The binder covers a mixed surface on a thermonuclease family protein from Salinibacter. Helices supply aliphatic and polar side chains, neighbouring strands and a loop carry several acidic residues, and a stretch near the C-terminus is rich in aromatics and leucine. The binder is an 83-residue helical minibinder.

Target sequence: MPDSLTLRVVGVTDGDTFTAAGSGGDTITVRVWGIDAPESSQPYGNAATKVARELIGGELVRVYVQDTGPYGRHIARVQATHDGEEVGLAQSLAISGLAWHSRRYDTSKALMQHEKQARDEGVNVWSQANPTPPWDHRDAKGETDSLEVIGDGIGAARKGYRWARWLGQLFS

Starting design: MALSVREEARRLLREARSSVRATAGDDSAAARALRRHYIRQLERLYELLDPNDPEERRLRRQILKYAFSYKEQEFQARARARR

In silico complex, binder last:
């Protein structure tokens, strides 16, 4: 496993992308390894962003860089910390039905099982009859750049999300 | 007399701090019941706390971290049971 960095999150762009800074103030863009979150224009895109921002926004996170992706992004596994413990950002979003497993960046298929559990329990994106994966959504809209989050169409969708439902469904 | 939502959240988070470590890797029925108990209580309080209030947003963040820690413990326990 590569060395980890401890960085402060300075901005959450969407559910799978954020910017963070070290003690020296230099910033990097982190793309979360192993998942693909719904786009801001998709159902649950704003919910995924809100959960990610609530979990890590302004916090110190541990970042395990796996690769450098398109546009100079650092592709990394990310751990939020609390009281000396760690909780994985990718795992948390996937098990909550707020991200798809992305085979492109997770050849071990570990996150596929987190996603499968969310699918089987019908939480969030998986409560929809025919959920559209983010990559198909991007193709249908002619979008090829994950930085296309500058247009904010998220206001209406953010109010329909029920956080308690996803927390409770793993054990029903 | 009932505690305020904030007081309940702070009390629950203090309890969860020790419980989450104690249940790590424990597949017993008692551990599963304890994790389920805390997940339910964390879920209830999360919905009652106002995300627009700075202090309640901080509590919501702590609640999410513990809830996800318990969820990951349960996920791993289920994975071990399948082997």
């Amino acid at each position: 496993m590569p060395d980890s960095l401890t960085l402060r999150v300075v901005g959450v762009t969407d559910g799978d992308t954020f910017t963070a800074a070290g003690s020296g103030g230099d910033t990097i863009t982190v793309r979360v390894w192993g998942i693909d979150a719904p786009e801001s224009s998709q159902p649950y895109g704003n919910a995924a962003t809100k959960v990610a921002r609530e979990l890590i926004g302004g916090e110190l996170v541990r970042v395990y860089v796996q690769d450098t992706g398109p546009y100079g992004r650092h592709i990394a596994r990310v751990q939020a910390t609390h009281d000396g413990e760690e909780v994985g950002l990718a795992q948390s979003l996937a098990i909550s039905g707020l991200a798809w497993h992305s085979r492109r960046y997770d050849t071990s298929k570990a996150l596929m099982q987190h996603e499968k559990q969310a699918r089987d329990e019908g939480v969030n994106v998986w409560s929809q009859a025919n959920p559209t994966p983010p990559w198909d959504h991007r193709d249908a809209k002619g979008e090829t750049d994950s930085l296309e989050v500058i247009g904010d169409g998220i206001g209406a969708a953010r109010k329909g999300y029920r956080w308690a439902r996803w927390l409770g469904q793993l054990f029903s | 007399m009932a505690l305020s939502v904030r007081e309940e959240a702070r009390r629950l988070l203090r309890e969860a701090r020790s419980s989450v470590r104690a249940t790590a890797g424990d597949d017993s029925a008692a551990a599963r019941a304890l994790r389920r108990h805390y997940i339910r209580q964390l879920e209830r309080l999360y919905e009652l706390l106002d995300p627009n209030d700075p202090e309640e947003r901080r509590l919501r963040r702590q609640i999410l971290k513990y809830a996800f820690s318990y969820k990951e413990q349960e996920f791993q326990a289920r994975a071990r049971a399948r082997r």

All structures and binding outcomes described here are computed rather than measured.

## Candidate 1: Tyr46Phe

The Tyr46Phe variant's predicted binding outperforms that of the starting design. On binder helix 2, Tyr46 hydrogen-bonds to target Glu54 and rests against it and Trp163. Without the hydroxyl, the ring lies against target Trp166 and Leu170 instead. The pose shifts, and binder Lys71 gains a salt bridge with target Glu121. A nonpolar ring plausibly suits the hydrophobic C-terminal stretch, though the wider rearrangement may contribute. This variant becomes the working design.

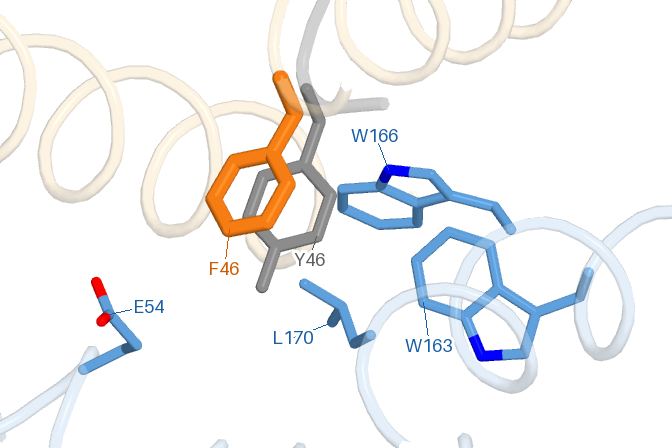
Tyr46Phe, with the old side chain in gray, the new one in orange, and target Glu54, Trp163, Trp166 and Leu170 in blue. Dashes in these pictures mark polar contacts in a single prediction; the text counts only contacts that most of the models share.

## Candidate 2: Lys65Phe

For Lys65Phe, the computed call is better than the working design. Lys65, on helix 3, forms a salt bridge with target Glu59, hydrogen-bonds to the Thr81 backbone and touches Leu55 and His82. Phenylalanine gives up the polar links and spreads across target Ala80, Thr81, His82, Glu85, Glu86 and Val87. Covering these strands with a broad ring appears to be worth more than the charge pair. The mutation is carried forward alongside Tyr46Phe.

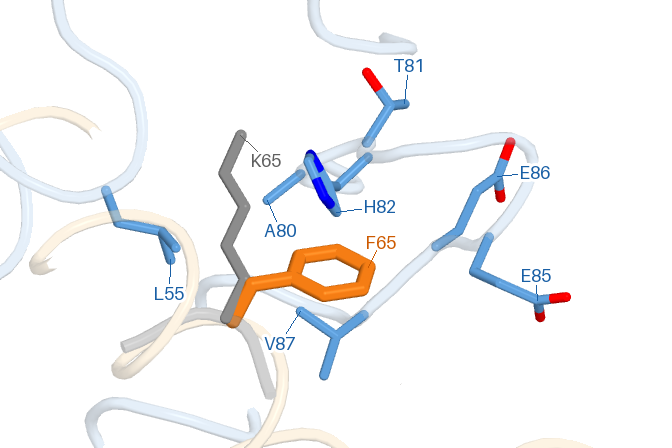
Lys65Phe beside target Leu55, Ala80, Thr81, His82, Glu85, Glu86 and Val87.

## Candidate 3: Phe65Asp

The Phe65Asp variant is predicted to bind far less tightly than the working design. Of the target patch under the ring, aspartate reaches only His82, with which it forms a hydrogen bond. Binder Arg17 and Arg21 also lose contacts with target Asp83 and Glu85. A short carboxylate probably both leaves the patch uncovered and repels the nearby acids. Phe65 stays.

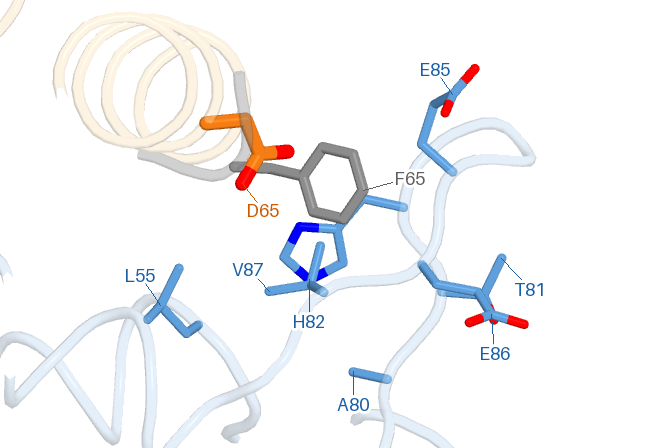
Phe65Asp with target Leu55 and the strand residues around His82 and Val87.

## Candidate 4: Ser69Lys

In predicted binding, Ser69Lys parallels the working design. Ser69 on helix 3 only grazes target Val87, whereas lysine leans on it, forms a salt bridge with Glu85 and hydrogen-bonds to the Glu86 backbone. The added contacts bring no evident benefit, perhaps because desolvating and ordering a flexible lysine costs about as much as they return. The mutation is not kept.

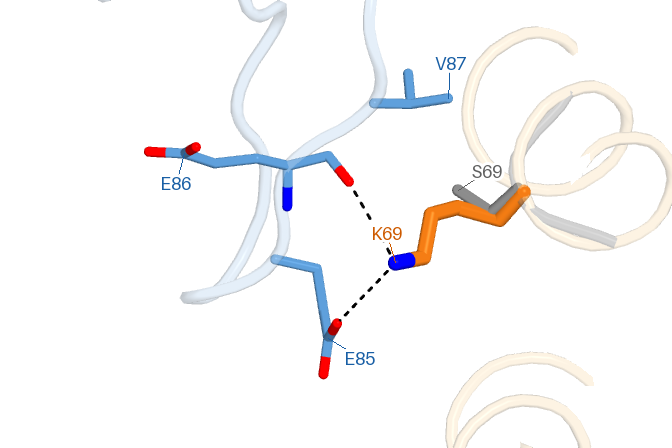
Ser69Lys next to target Glu85, Glu86 and Val87.

## Candidate 5: Phe65Leu

The prediction for Phe65Leu is worse than for the working design. Leucine still meets target Ala80, His82 and Val87 and adds Leu55, but misses Thr81, Glu85 and Glu86. Binder Arg21 again loses its links to target Asp83 and Glu85. Since leucine costs less than aspartate, nonpolar character seems to help here, with the breadth of the ring adding something more. The working design keeps Phe65.

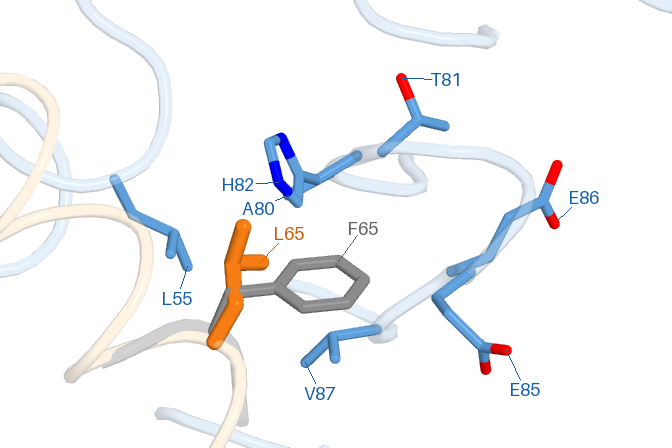
Phe65Leu among target Leu55, Ala80, Thr81, His82, Glu85, Glu86 and Val87.

## Candidate 6: Ala67Ile

The modelled complex with Ala67Ile is about as tight as that of the working design. On helix 3, alanine touches target Trp163, while isoleucine touches Trp166. Elsewhere, binder Phe68 loses target Trp163 and binder Arg78 gains a hydrogen bond to target Gln117. The extra bulk seems to trade contacts evenly, and Ala67 remains.

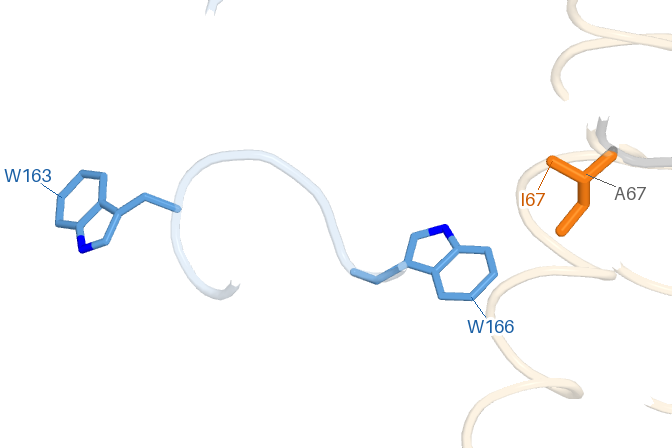
Ala67Ile with target Trp163 and Trp166.

## Candidate 7: Glu43Leu

Glu43Leu is predicted to underperform the working design. Glu43 on helix 2 hydrogen-bonds to target Tyr161 and lies against Trp166. Leucine cannot make that bond and contacts target Leu167 and Phe171 instead. Binder Phe46 switches from target Trp166 to Trp163, which binder Phe68 and Lys71 no longer reach. The glutamate may help hold the C-terminal stretch in a favourable arrangement, and it is retained.

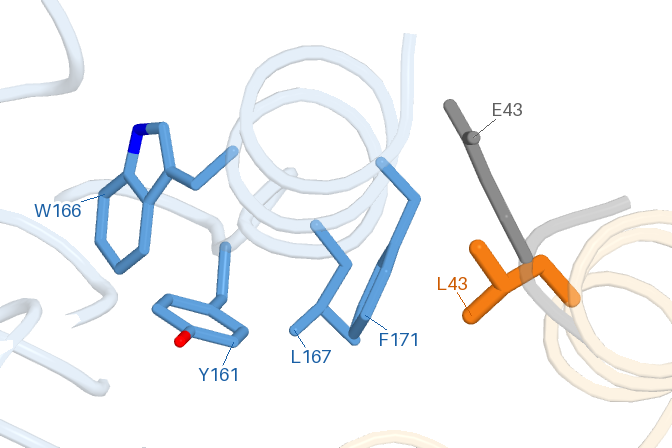
Glu43Leu near target Tyr161, Trp166, Leu167 and Phe171.

## Candidate 8: Phe75Tyr

For Phe75Tyr, the computed call is no real difference from the working design. At this helix 3 position, either ring sits against target Gln113 and His114, and tyrosine also reaches Ile95. The hydroxyl finds no hydrogen-bond partner on the target, so the shared ring probably does the work. Phe75 is left in place.

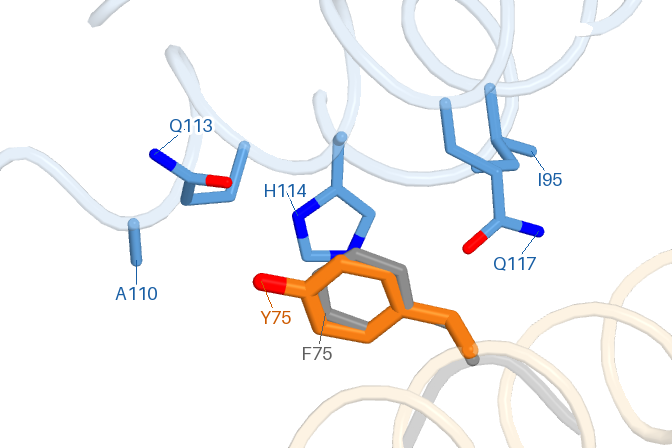
Phe75Tyr beside target Ile95, Ala110, Gln113, His114 and Gln117.

## Candidate 9: Phe68Glu

With Phe68Glu, the complex is predicted to be far weaker than with the working design. From helix 3, Phe68 nestles among target Val51, Leu55, Val87, Ser92, Trp163 and Leu167. The glutamate variant cannot be placed reliably on the target, so its contacts are unknown. The likely cause is that a charge replaces a ring in a largely hydrophobic pocket, where little would compensate for its lost water. Phe68 stays.

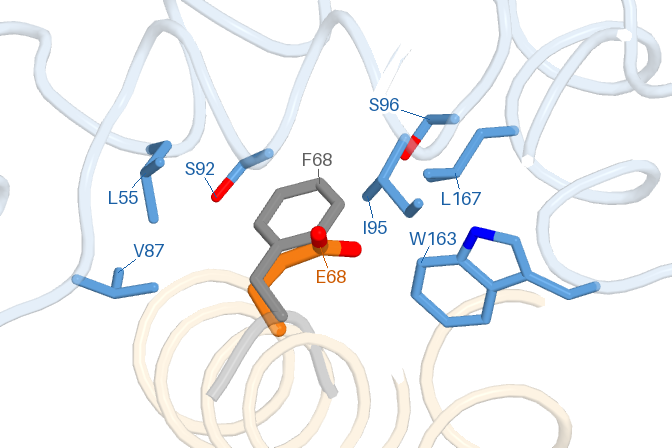
Phe68Glu, laid onto the working design's pose, with target Leu55, Val87, Ser92, Ile95, Ser96, Trp163 and Leu167.

## Candidate 10: Arg17Asp

The expected binding of Arg17Asp falls short of the working design's. Arg17 on helix 1 lies against target Asp83 and forms a salt bridge with it, while aspartate makes no lasting contact. Binder Arg21 also loses its bonds to target Asp83 and Glu85, and helix 2 contacts change. Reversing the charge probably turns attraction to this acidic loop into repulsion. The mutation is dropped.

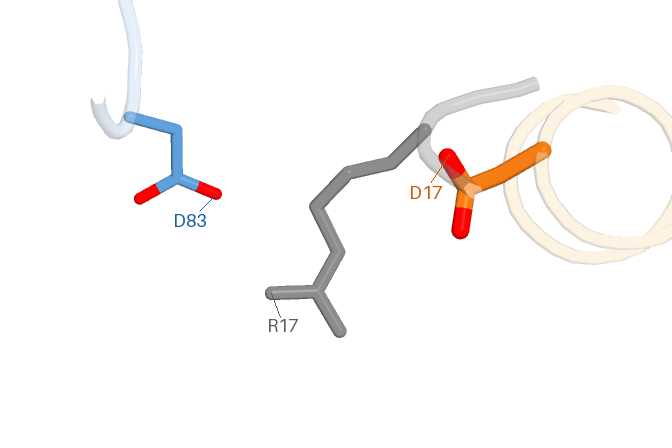
Arg17Asp and target Asp83.

## Candidate 11: Glu43Tyr

The computed verdict on Glu43Tyr is worse than the working design. Tyrosine exchanges the glutamate's contacts with target Tyr161 and Trp166 for a hydrogen bond to the Ala164 backbone and contact with Leu167, Gly168 and Phe171. The pose shifts. As with leucine, binder Phe46 leaves target Trp166, and binder Phe68 and Lys71 leave target Trp163. Both replacements suggest that the arrangement around Glu43 matters more than added hydrophobic surface, and the glutamate remains.

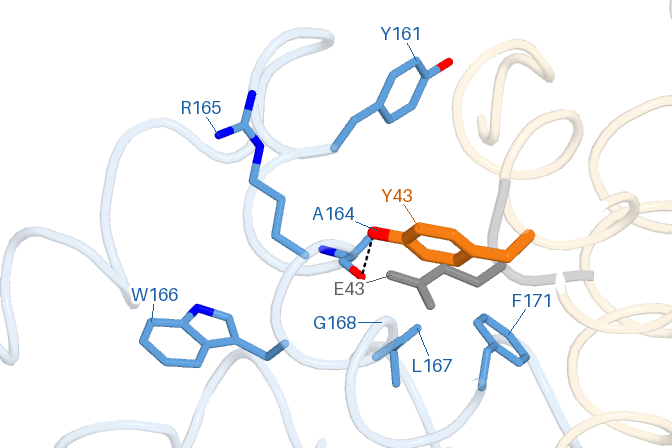
Glu43Tyr with target Tyr161, Ala164, Trp166, Leu167, Gly168 and Phe171.

## Candidate 12: Arg61Gln

The Arg61Gln variant is modelled to bind about as tightly as the working design. Arg61 on helix 3 forms a salt bridge with target Glu59 and hydrogen-bonds to His82 and the backbones of Leu55 and Thr81. Glutamine keeps only the Leu55 backbone bond and contact with Leu55 and Glu59. The other polar links seem to add little net benefit, possibly because water competes for them. Arg61 is kept.

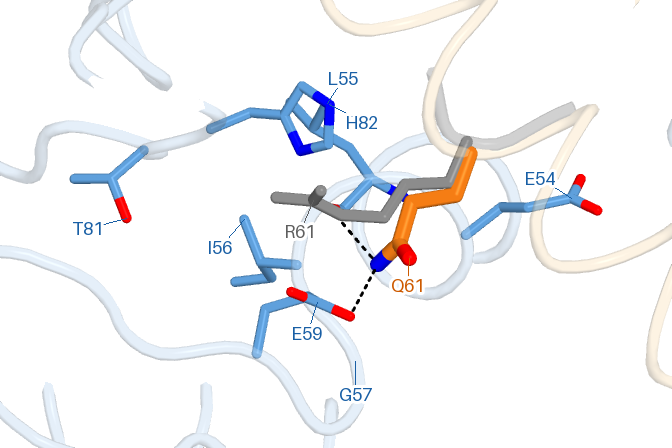
Arg61Gln near target Glu54, Leu55, Gly57, Glu59, Thr81 and His82.

## Candidate 13: Arg17Lys

Arg17Lys roughly matches the working design in predicted binding. Lysine preserves the salt bridge with target Asp83, although binder Arg21 loses its hydrogen bond to that residue's backbone. Set beside the aspartate result, this suggests that positive charge matters more here than the particular shape of arginine. The working design is unchanged.

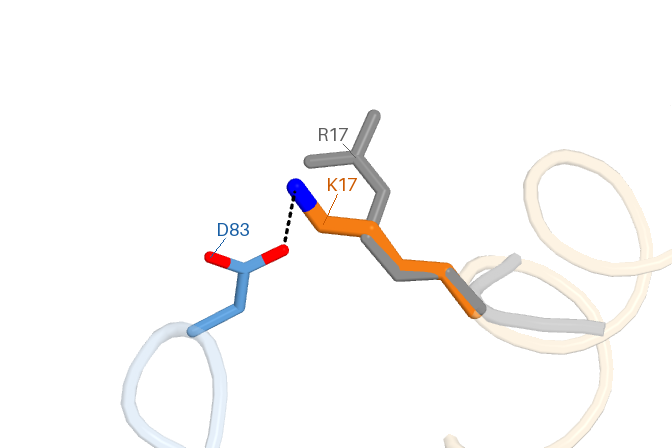
Arg17Lys and target Asp83.

## Candidate 14: Lys71Val

For Lys71Val, the predicted call is worse than the working design. Lys71 on helix 3 rests against target Ile95 and Trp163 while its amine pairs with Glu121. Valine keeps the nonpolar contacts and adds target Tyr161, but cannot form the salt bridge. That loss may explain the result, though other contacts change too, and binder Arg40 comes close to the like charge of target Arg162. Lys71 stays.

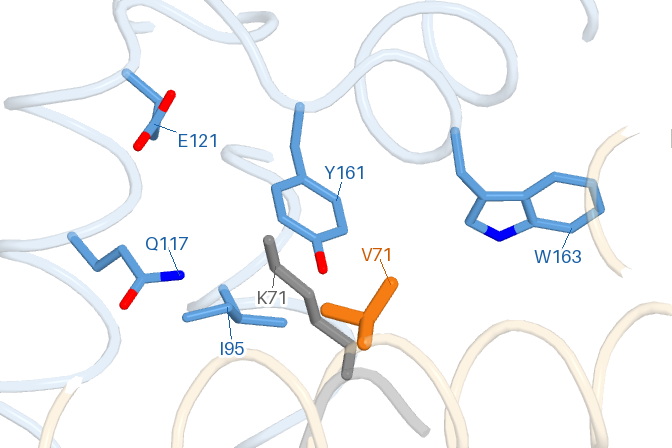
Lys71Val among target Ile95, Gln117, Glu121, Tyr161 and Trp163.

## Candidate 15: Leu64Phe

The complex with Leu64Phe is computed to be less tight than that of the working design. Leu64 on helix 3 touches target Glu54, Trp166 and Leu167. Phenylalanine loses Leu167 and gains Val51 and Trp163, while binder Arg60 and Lys71 stop resting against target Glu54 and Trp163, respectively. The larger ring may crowd its neighbours, but the contacts alone do not settle the cause. The mutation is not adopted.

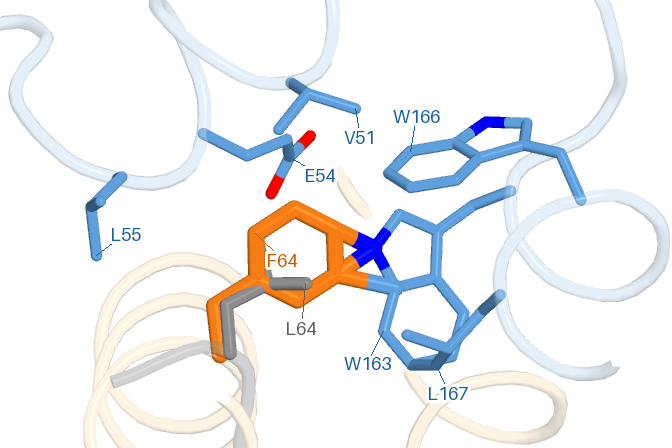
Leu64Phe with target Val51, Glu54, Leu55, Trp163, Trp166 and Leu167.

## The resulting design

The best design carries Tyr46Phe and Lys65Phe. Its predicted binding is far better than the starting design's, and its interface is modelled with confidence.

Final sequence: MALSVREEARRLLREARSSVRATAGDDSAAARALRRHYIRQLERLFELLDPNDPEERRLRRQILFYAFSYKEQEFQARARARR

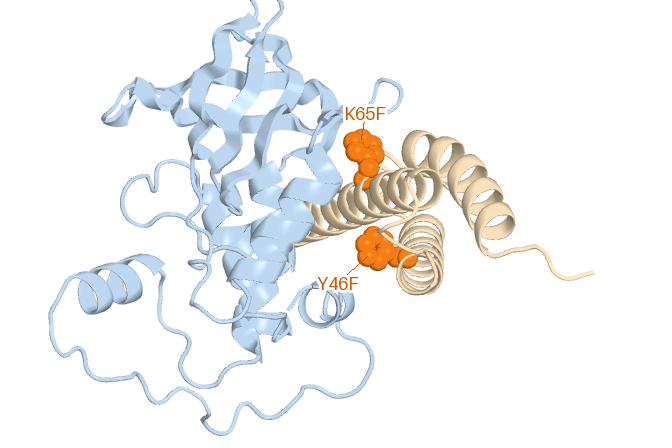
The whole final complex, with the target in pale blue, the binder in pale orange, and the side chains from Tyr46Phe and Lys65Phe as orange spheres.

## What this target wants from a binder

The predictions favour an interface built around aromatic side chains. Binder Phe68 fills the pocket by target Val51, Leu55 and Val87, Phe65 covers the strands around target His82, and Phe46 meets target Trp166 and Leu170. Acidic residues at binder positions 65 and 68 give the largest predicted losses, and leucine is an incomplete substitute at 65. Added hydrophobicity does not help everywhere, since position 64 prefers leucine to phenylalanine, and position 43 prefers glutamate, bonded to target Tyr161, to leucine or tyrosine.

Around this core, the predictions favour arginine or lysine at binder position 17, facing target Asp83, and lysine at 71, reaching target Glu121. Binder positions 61, 67, 69 and 75 tolerate the substitutions tried without gaining from them. The changes to avoid are negative charge in the core or opposite the acidic loop, extra bulk at 64, and trading the polar contacts at 43 and 71 for hydrophobic ones.